User: A tryptophan sits in a helix beside a phenylalanine and a histidine at this site on very short patch repair endonuclease, a DNA repair enzyme from Pseudomonadota. What does a minibinder need to bind there?

Target: MADIVDRATRSRMMAGIRGKDTKPEKLVRKLLHAKGYRFRFRHRSLSFRPDLVLAKHNLVVFVHGCFWHRHGGCRYATTPASRREQWLEKFARNVERDSRQIAEARRLGWRVLVIWECGVRHHADRLEELVELIEGGQTSMEWPSKPPRGALPPERCDRQHPLRLARCRR

Starting binder: MSIIEKIDDFMLSVPDDASSFSADADDDASYGPHLVSDGDNRYLRLNYQDSDGDYRTLFLELTPEETEEAKASFNQ

Here is the predicted structure of the unmutated complex.
């Protein structure tokens, strides 16, 4: 794997600055808390750290970014043209890891819910669907069940594309 | 190397077992690196969640020329 930045810049990047993540994960926590749900961020039976554990509902929740975790059929799960083979390999490894974690949770008897970021950001008016999934009897669930589809509008800046700061035809 | 290739290599530097969210608290639904400035310096910022579940922030410093190339490339 090639190092694409100078060593000093890479060192700062790898040391990391703990950023405030206030959008998809925090939004989900805030919404579920407002609905009266109680949750934790780990459980001793799991070999990994899920985004949420609702022990009362026997439920493990993952909050997935659509680009990184490859939301099927989603307009935000694009594949970059540059470095395409490297991207496909990275996506495959991410998907494989996600599949292993989901399979482990299910093998241990947990219900699993995957919440896609596109739903959290664009379908907040449909949050009662999450309550129905949590309270229902299903053991393997995704929300939203219908991802946003279609090509990007030709005259719109798509600030939601991971490799684009903005792509506008003007 | 083109700015597009530099940006791709930057994003590919995120560890393979990490999760990455669009975590730009300054903007609504951006999924990926954001162009930010710190005085005269210009950076791409990218957040990801490491395998321990901790959020990390990466920065890629751009020259002024690279910054203009990025703007031109992404605004087409």
């Amino acid at each position: 794997m090639a190092d694409i930045v100078d060593r000093a810049t890479r060192s700062r990047m790898m040391a990391g600055i703990r950023g405030k993540d206030t959008k998809p994960e925090k939004l989900v926590r805030k919404l579920l808390h407002a609905k009266g749900y109680r949750f934790r961020f780990r459980h001793r039976s799991l070999s990994f750290r899920p985004d949420l554990v609702l022990a009362k509902h026997n439920l493990v929740v993952f909050v997935h970014g659509c680009f990184w975790h490859r939301h099927g059929g989603c307009r935000y799960a694009t594949t970059p043209a540059s470095r395409r083979e490297q991207w496909l390999e990275k996506f495959a490894r991410n998907v494989e890891r996600d599949s292993r974690q989901i399979a482990e949770a299910r093998r241990l008897g947990w219900r699993v819910l995957v919440i896609w970021e596109c739903g959290v950001r664009h379908h907040a008016d449909r949050l009662e669907e999450l309550v129905e999934l949590i309270e229902g009897g299903q053991t393997s669930m995704e929300w939203p069940s219908k991802p946003p589809r279609g090509a990007l509008p030709p005259e719109r800046c798509d600030r939601q594309h991971p490799l684009r700061l903005a792509r506008c035809r003007r | 190397m083109s700015i597009i290739e530099k940006i791709d290599d930057f994003m590919l530097s995120v560890p393979d077992d990490a999760s990455s969210f669009s975590a730009d608290a300054d903007d609504d639904a951006s999924y990926g690196p954001h162009l930010v400035s710190d005085g005269d310096n210009r950076y791409l910022r990218l957040n990801y969640q490491d395998s321990d579940g901790d959020y990390r922030t990466l920065f890629l410093e751009l020259t002024p020329e690279e910054t203009e190339e990025a703007k031109a490339s992404f605004n087409q």

Expert: We can compare each design with the incumbent, the best so far. All structures and binding effects here come from computation, not measurement. Substitutions are always in the binder, and the residues they contact are the target's.

User: The start has no reliable pose, so the partners of its first-helix Glu5 are unknown. Does Glu5→Asp leave the target bound more firmly?

Expert: No, less firmly, by prediction. This design has no reliable pose either, so contacts cannot explain the cost of shortening the acid. The start remains the incumbent.

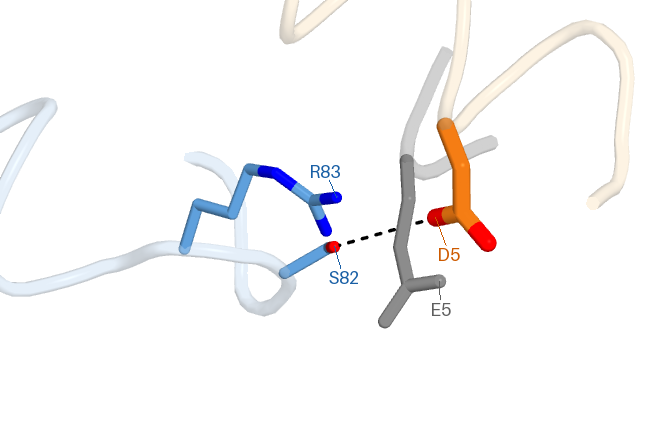
Glu5→Asp is shown with the old side chain gray, the new one orange, and target Ser82 and Arg83 blue. Only one of the repeated predictions is pictured each time, with dashes for its possible hydrogen bonds; the discussion ignores those that don't recur across predictions.

User: Would you expect Ala29→Gly, at a loop position whose contacts are also unknown, to destabilise the complex?

Expert: No, the complex is predicted to be stabilised, and this becomes the incumbent. Gly29 only grazes Arg121, so the benefit may come from glycine letting the loop bend more freely.

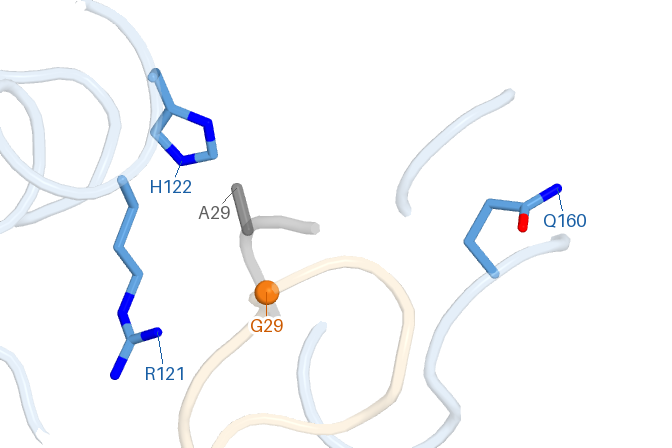
Ala29→Gly is shown with target Arg121, His122 and Gln160.

User: The binder's loop residue Ser20 brushes Trp68 and His69. Is Ser20→Val an improvement over the incumbent?

Expert: Yes, a predicted improvement, and it is carried forward. Val20 rests against Trp68, the pose shifts, and binder Thr57 gains a backbone hydrogen bond to Arg10. Valine's methyl groups probably suit the broad indole ring better than a hydroxyl does.

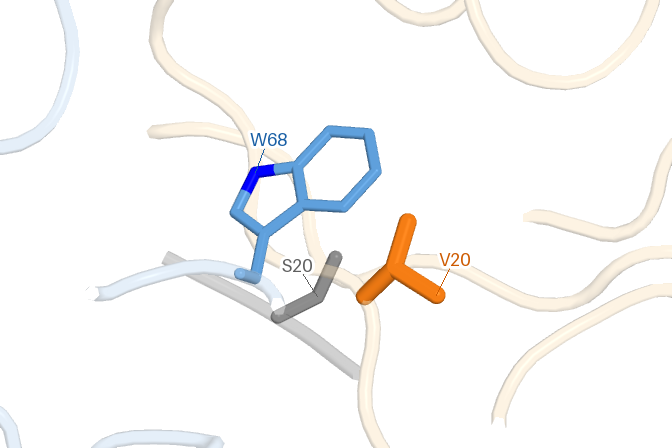
Ser20→Val is shown with target Trp68, the old binder overlaid on the new pose.

User: In this incumbent, Glu5 lies against Arg83 and forms a salt bridge with it. Briefly: Glu5→Gln and binding?

Expert: Greatly impairs it, as modelled. Gln5 still touches Arg83, but the salt bridge is gone, as is binder Tyr31's hydrogen bond to Glu117. Since aspartate also fares worse, the position probably needs both glutamate's charge and its reach.

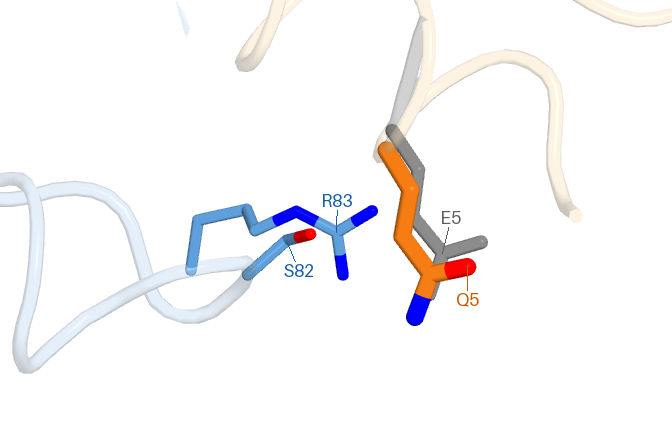
Glu5→Gln is shown with target Ser82 and Arg83.

User: Asp17, in a binder loop, just reaches Arg97. I'm curious whether Asp17→Tyr holds the target more firmly.

Expert: No, far less firmly in the prediction. No dependable pose remains to explain why, though a small acid may suit the nearby arginine better than a bulky ring.

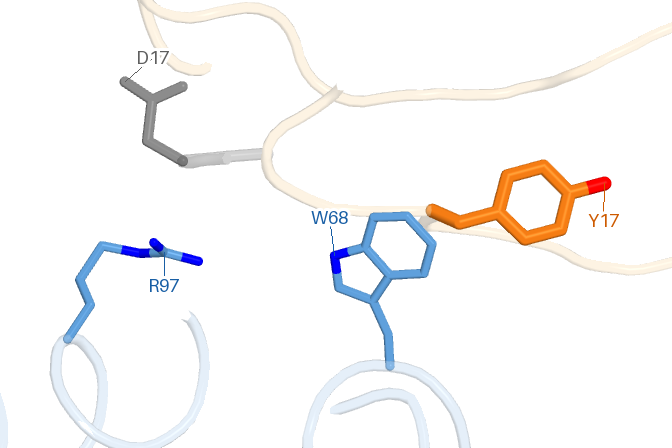
Asp17→Tyr is overlaid on the earlier pose, with target Trp68 and Arg97.

User: Ser73, in the binder's second helix, has no lasting target contact. Would you expect Ser73→Leu to destabilise the complex?

Expert: Yes, the complex is expected to be destabilised. Leu73 meets His161, but the pose shifts, perhaps costing more than the added contact supplies.

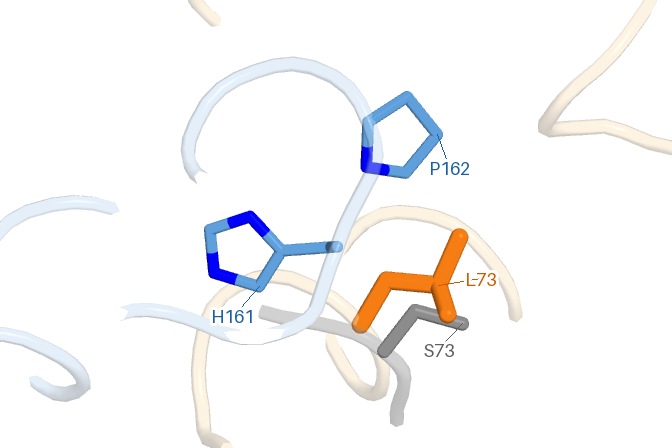
Ser73→Leu is shown with target His161 and Pro162, the old binder overlaid on the new pose.

User: The binder's first-helix Met11 rests on Trp87, while its second-helix Ala72 has no consistent partner. Is Met11→Pro + Ala72→Leu an improvement?

Expert: No, it's a large predicted step backward, with no reliable pose. Proline lacks the backbone hydrogen that a helix uses and may distort this one, but neither substitution is tested alone.

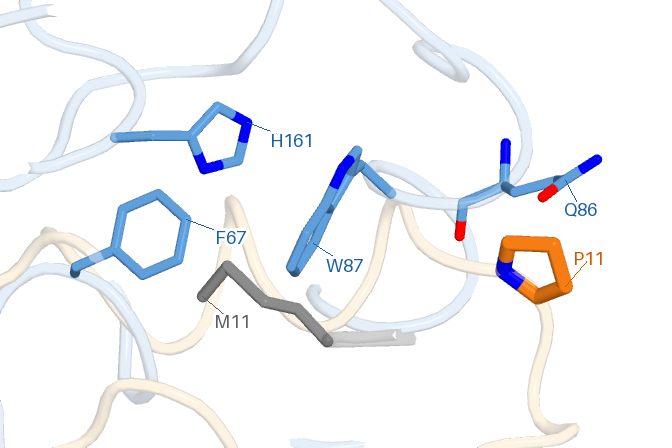
Met11→Pro is overlaid on the earlier pose, with target Phe67, Gln86, Trp87 and His161.

User: The binder's loop residue Asp28 sits against Arg156 in a salt bridge. Briefly: Asp28→Ala and binding?

Expert: Impairs it, by prediction. Ala28 contacts Tyr76 and makes a backbone hydrogen bond to it. Binder Asp27 gains a salt bridge with Arg164, and binder Ser30 a hydrogen bond to Pro162's backbone. These gains apparently fail to repay the loss of an acid among arginines.

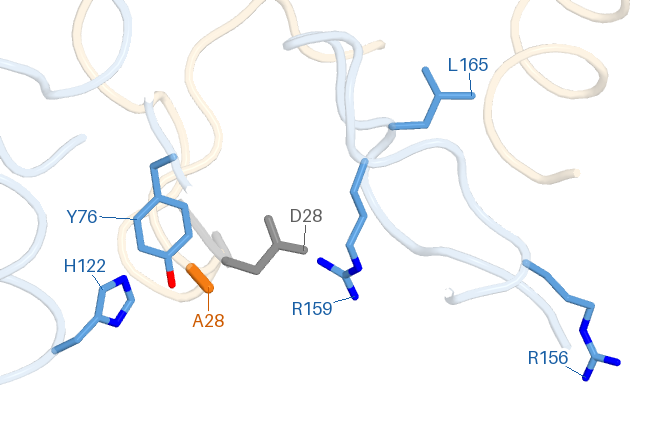
Asp28→Ala is shown with target Tyr76, His122, Arg156 and Arg159.

User: The binder's first-helix Asp8 hydrogen-bonds to Ser82, Trp87 and His161 and lies against Ser82 and Arg83. Its loop residue Tyr31 contacts Gly65, Cys66, Phe67 and Glu117, hydrogen-bonding to that glutamate. Does Asp8→Phe + Tyr31→Val bind the target more firmly?

Expert: No, far less firmly, as computed, and the binder cannot be placed reliably. Neither new side chain can hydrogen-bond, and valine offers less surface than tyrosine. Either substitution could be responsible.

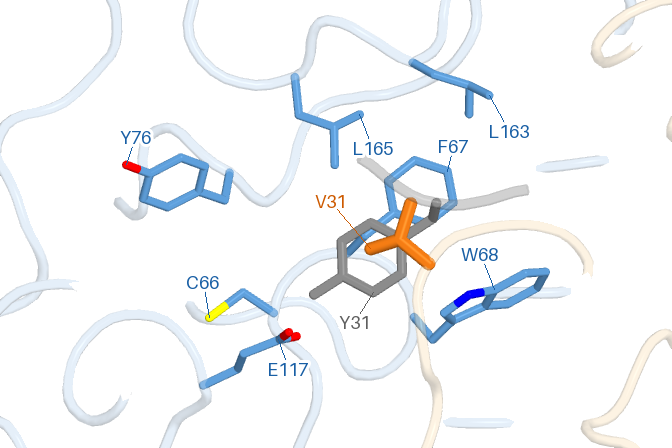
Tyr31→Val is shown with target Cys66, Phe67, Trp68 and Glu117.

User: Would you expect Asp8→Thr + Ala25→Glu to destabilise the complex? It replaces that same aspartate and a loop alanine resting on Thr22.

Expert: Yes, severe destabilisation is predicted, with no dependable pose. Threonine's single hydroxyl probably cannot replace a carboxylate serving several partners, though the larger, charged Glu25 may also fit poorly.

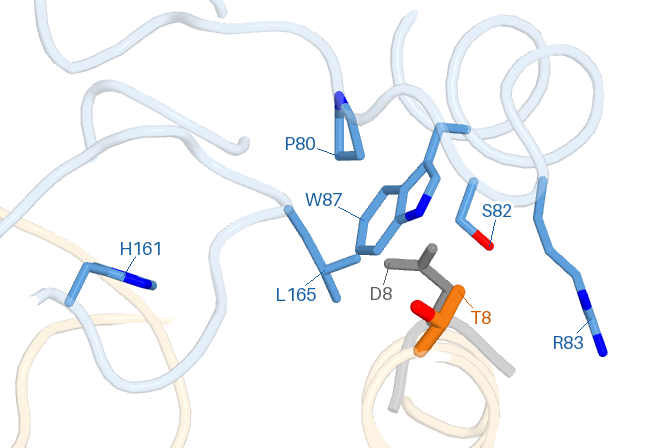
Asp8→Thr is shown with target Ser82, Arg83, Trp87 and His161.

User: At those same positions, is Asp8→Asn + Ala25→Val an improvement over the incumbent?

Expert: No, it's a major step backward in the prediction, again without a trustworthy pose. Asparagine keeps aspartate's shape but drops its charge, hinting that the carboxylate matters. Still, each Asp8 replacement comes with another substitution, so its own effect is not isolated.

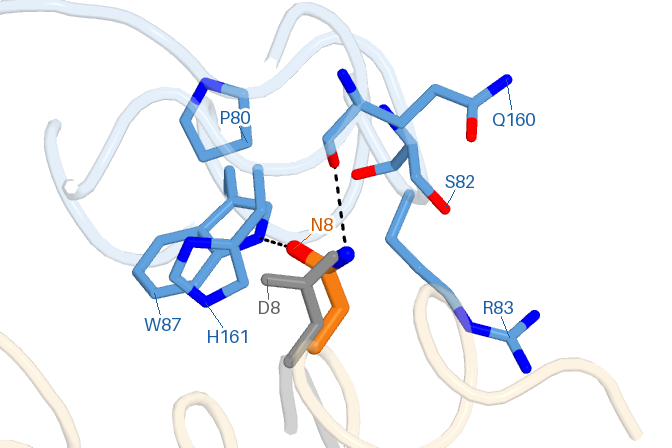
Asp8→Asn is shown with target Ser82, Arg83, Trp87 and His161.

User: Phe74, in the binder's tail, leans on Leu163 and Arg167. Briefly: Phe74→Leu and binding?

Expert: Sharply impairs it, as modelled. Leu74 keeps Leu163 but loses Arg167, while binder Asn47 gains a hydrogen bond to Asp21. The ring's reach and flat face probably matter beyond simple hydrophobicity.

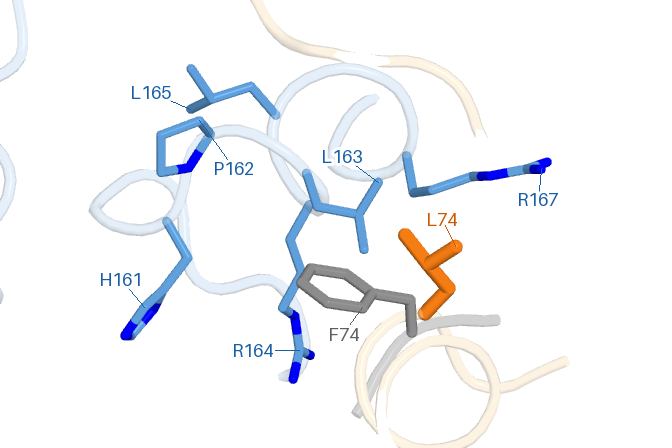
Phe74→Leu is shown with target His161, Leu163, Leu165 and Arg167.

User: Leu12, in the binder's first helix, nestles among Arg83, Gln86, Trp87 and Lys90. Does Leu12→Asp leave the target more firmly bound?

Expert: No, predicted binding is far weaker, and no reliable pose emerges. Despite the positive charges nearby, this patch probably needs a nonpolar group against the tryptophan and the carbon stems of arginine and lysine.

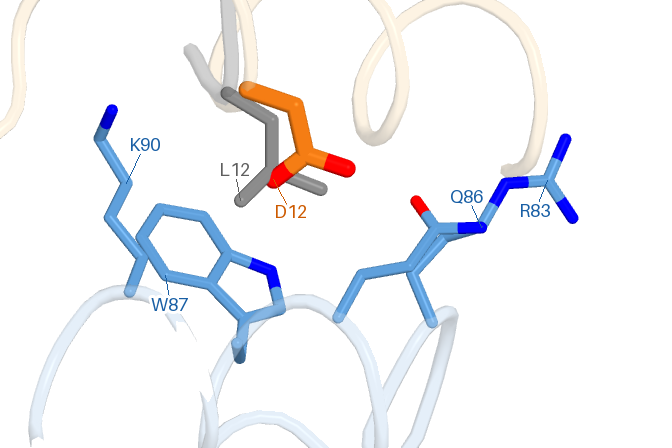
Leu12→Asp is overlaid on the earlier pose, with target Arg83, Gln86, Trp87 and Lys90.

User: The binder's loop residue Asp24 grazes Thr22. Would you expect Asp24→Asn to destabilise the complex?

Expert: Yes, lower stability is expected. Asn24 brushes Lys20 and Asp21, and binder Tyr31 loses its hydrogen bond to Glu117. The faint local contacts explain little, so the cost may be indirect.

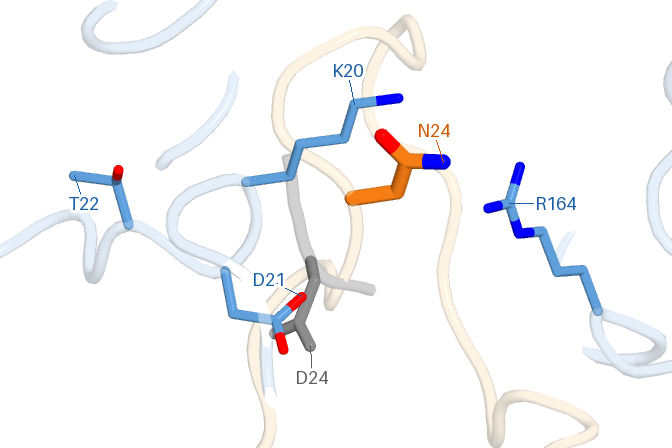
Asp24→Asn is shown with target Lys20, Asp21, Thr22 and Arg164.

User: The binder's loop residue Ser19 hydrogen-bonds to His69, and its third-strand Phe59 contacts Val5, Arg10, Met13 and Met14. Is Ser19→Leu + Phe59→Tyr an improvement?

Expert: No, it's a large computed step backward. In a shifted pose, Leu19 merely skims Val63, Gly65 and His69, while Tyr59 meets Ile4, Val5 and Met13. Binder Tyr31 and Thr57 lose their hydrogen bonds to Glu117 and Arg10, and binder Tyr43 leaves Thr9. Removing serine's hydroxyl or adding one on a largely nonpolar patch could each contribute.

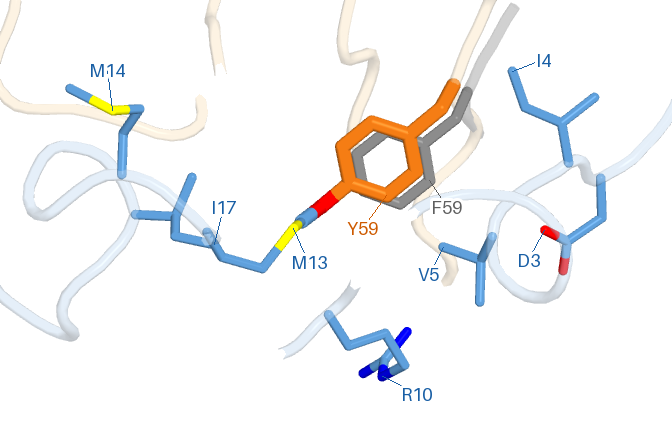
Phe59→Tyr is shown with target Ile4, Val5, Arg10, Met13 and Met14.

User: The binder's terminal Met1 brushes Arg83, and its loop residue Phe21 rests on Pro24. Briefly: Met1→Gln + Phe21→Lys and binding?

Expert: Improves it, by prediction, so both join the incumbent. Gln1 still only brushes Arg83, while Lys21 forms a salt bridge with Asp51. The pose shifts, and binder Asp28 pairs with Arg121. Binder Tyr31 trades its Phe67 contact and Glu117 hydrogen bond for a Pro24 contact and Glu25 hydrogen bond, and binder Tyr43 leaves Met13. The new charge pairs plausibly help, but neither substitution can be credited alone.

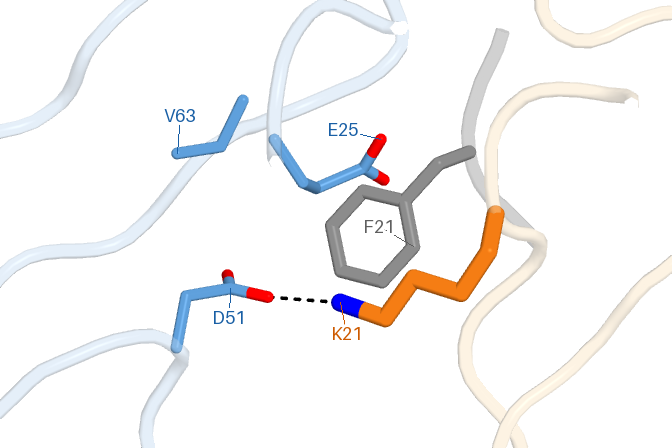
Phe21→Lys is shown with target Glu25, Asp51 and Val63, the old binder overlaid on the new pose.

User: The incumbent's Val20 lies on Trp68. I'm curious whether Val20→Glu holds the target more firmly.

Expert: No, far less firmly, as modelled. Glu20 still meets Trp68, but the pose moves. Binder Met11 leaves Trp68, binder Ser22 leaves Pro24, and binder Ala18 loses its backbone hydrogen bond to Arg97. In exchange, binder Tyr31 settles against Trp68 and binder Asp28 gains backbone hydrogen bonds to Tyr76 and His122. With valine ahead of both serine and glutamate, the indole seems to prefer a nonpolar neighbour.

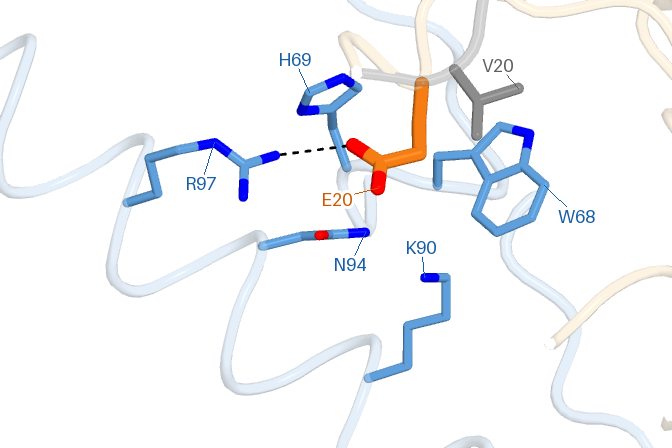
Val20→Glu is shown with target Trp68, His69, Lys90 and Arg97.

User: Leu60, on the binder's third strand, just reaches the target's Met1. Would you expect Leu60→Tyr to destabilise the complex?

Expert: Yes, it is predicted to. Tyr60 finds no lasting partner, and the pose shifts. Binder Lys21 gains contact with Thr22 and a salt bridge with Glu25, while binder Ser22 switches its hydrogen bond from Glu25 to Arg121. Binder Asp28 loses its Arg121 bridge, and binder Tyr31 leaves Pro24. The cost may lie in this rearrangement.

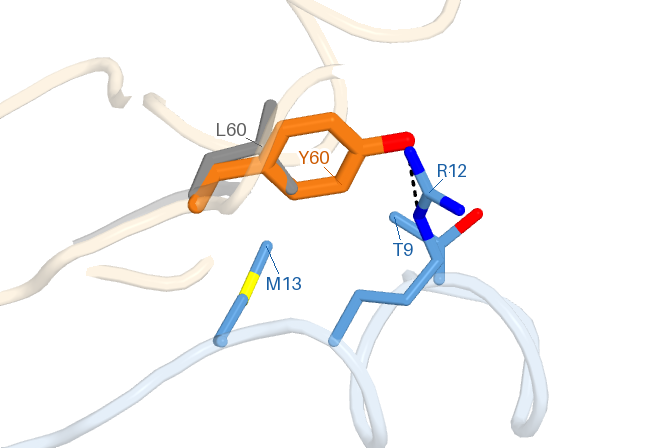
Leu60→Tyr is shown with target Thr9, Arg12 and Met13, the old binder overlaid on the new pose.

User: Which design is best overall?

Expert: The one carrying Met1→Gln + Ser20→Val + Phe21→Lys + Ala29→Gly. It is predicted to bind far better than the start, with a confidently modelled interface.

Its sequence: QSIIEKIDDFMLSVPDDASVKSADADDDGSYGPHLVSDGDNRYLRLNYQDSDGDYRTLFLELTPEETEEAKASFNQ

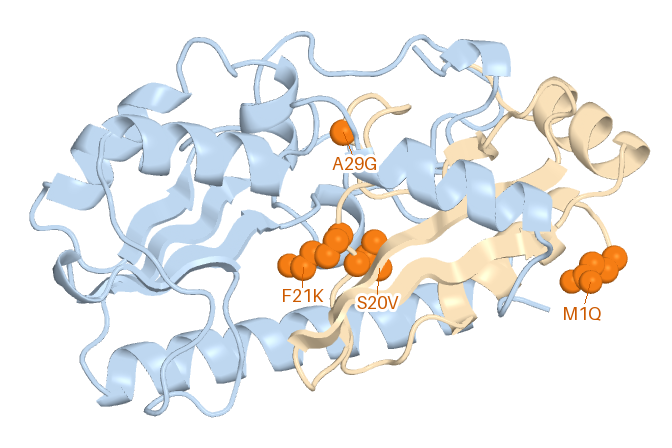
The whole final complex is shown with the target pale blue, the binder pale orange and the side chains that differ from the start as orange spheres.

User: What does this target want from a binder?

Expert: The predictions favor acids facing its basic and polar groups: binder Glu5 and Asp9 at Arg83, Asp8 among Ser82, Trp87 and His161, Asp16 at Lys90 and Arg93, and Asp28 at Arg121 and Arg164. Binder Lys21 supplies the opposite charge at Asp51.

They also favor nonpolar side chains at the tryptophans, with binder Val20 on Trp68, Leu12 on Trp87 and Met11 on both. The binder's rings extend the interface, with Phe74 on Leu163, Phe59 on Val5 and Met13, and Tyr31 at Pro24 and Glu25, near a flexible Gly29. Single substitutions support Glu5, Leu12, Val20, Asp28, Gly29 and Phe74, while the others rest on paired substitutions or modelled contacts.

The predictions disfavor neutralising the interface acids, even the lightly engaged Asp17 and Asp24, shortening Glu5, putting acids in place of Leu12 or Val20, shrinking Phe74, adding bulk at Leu60 or Ser73, and probably placing proline in the first helix.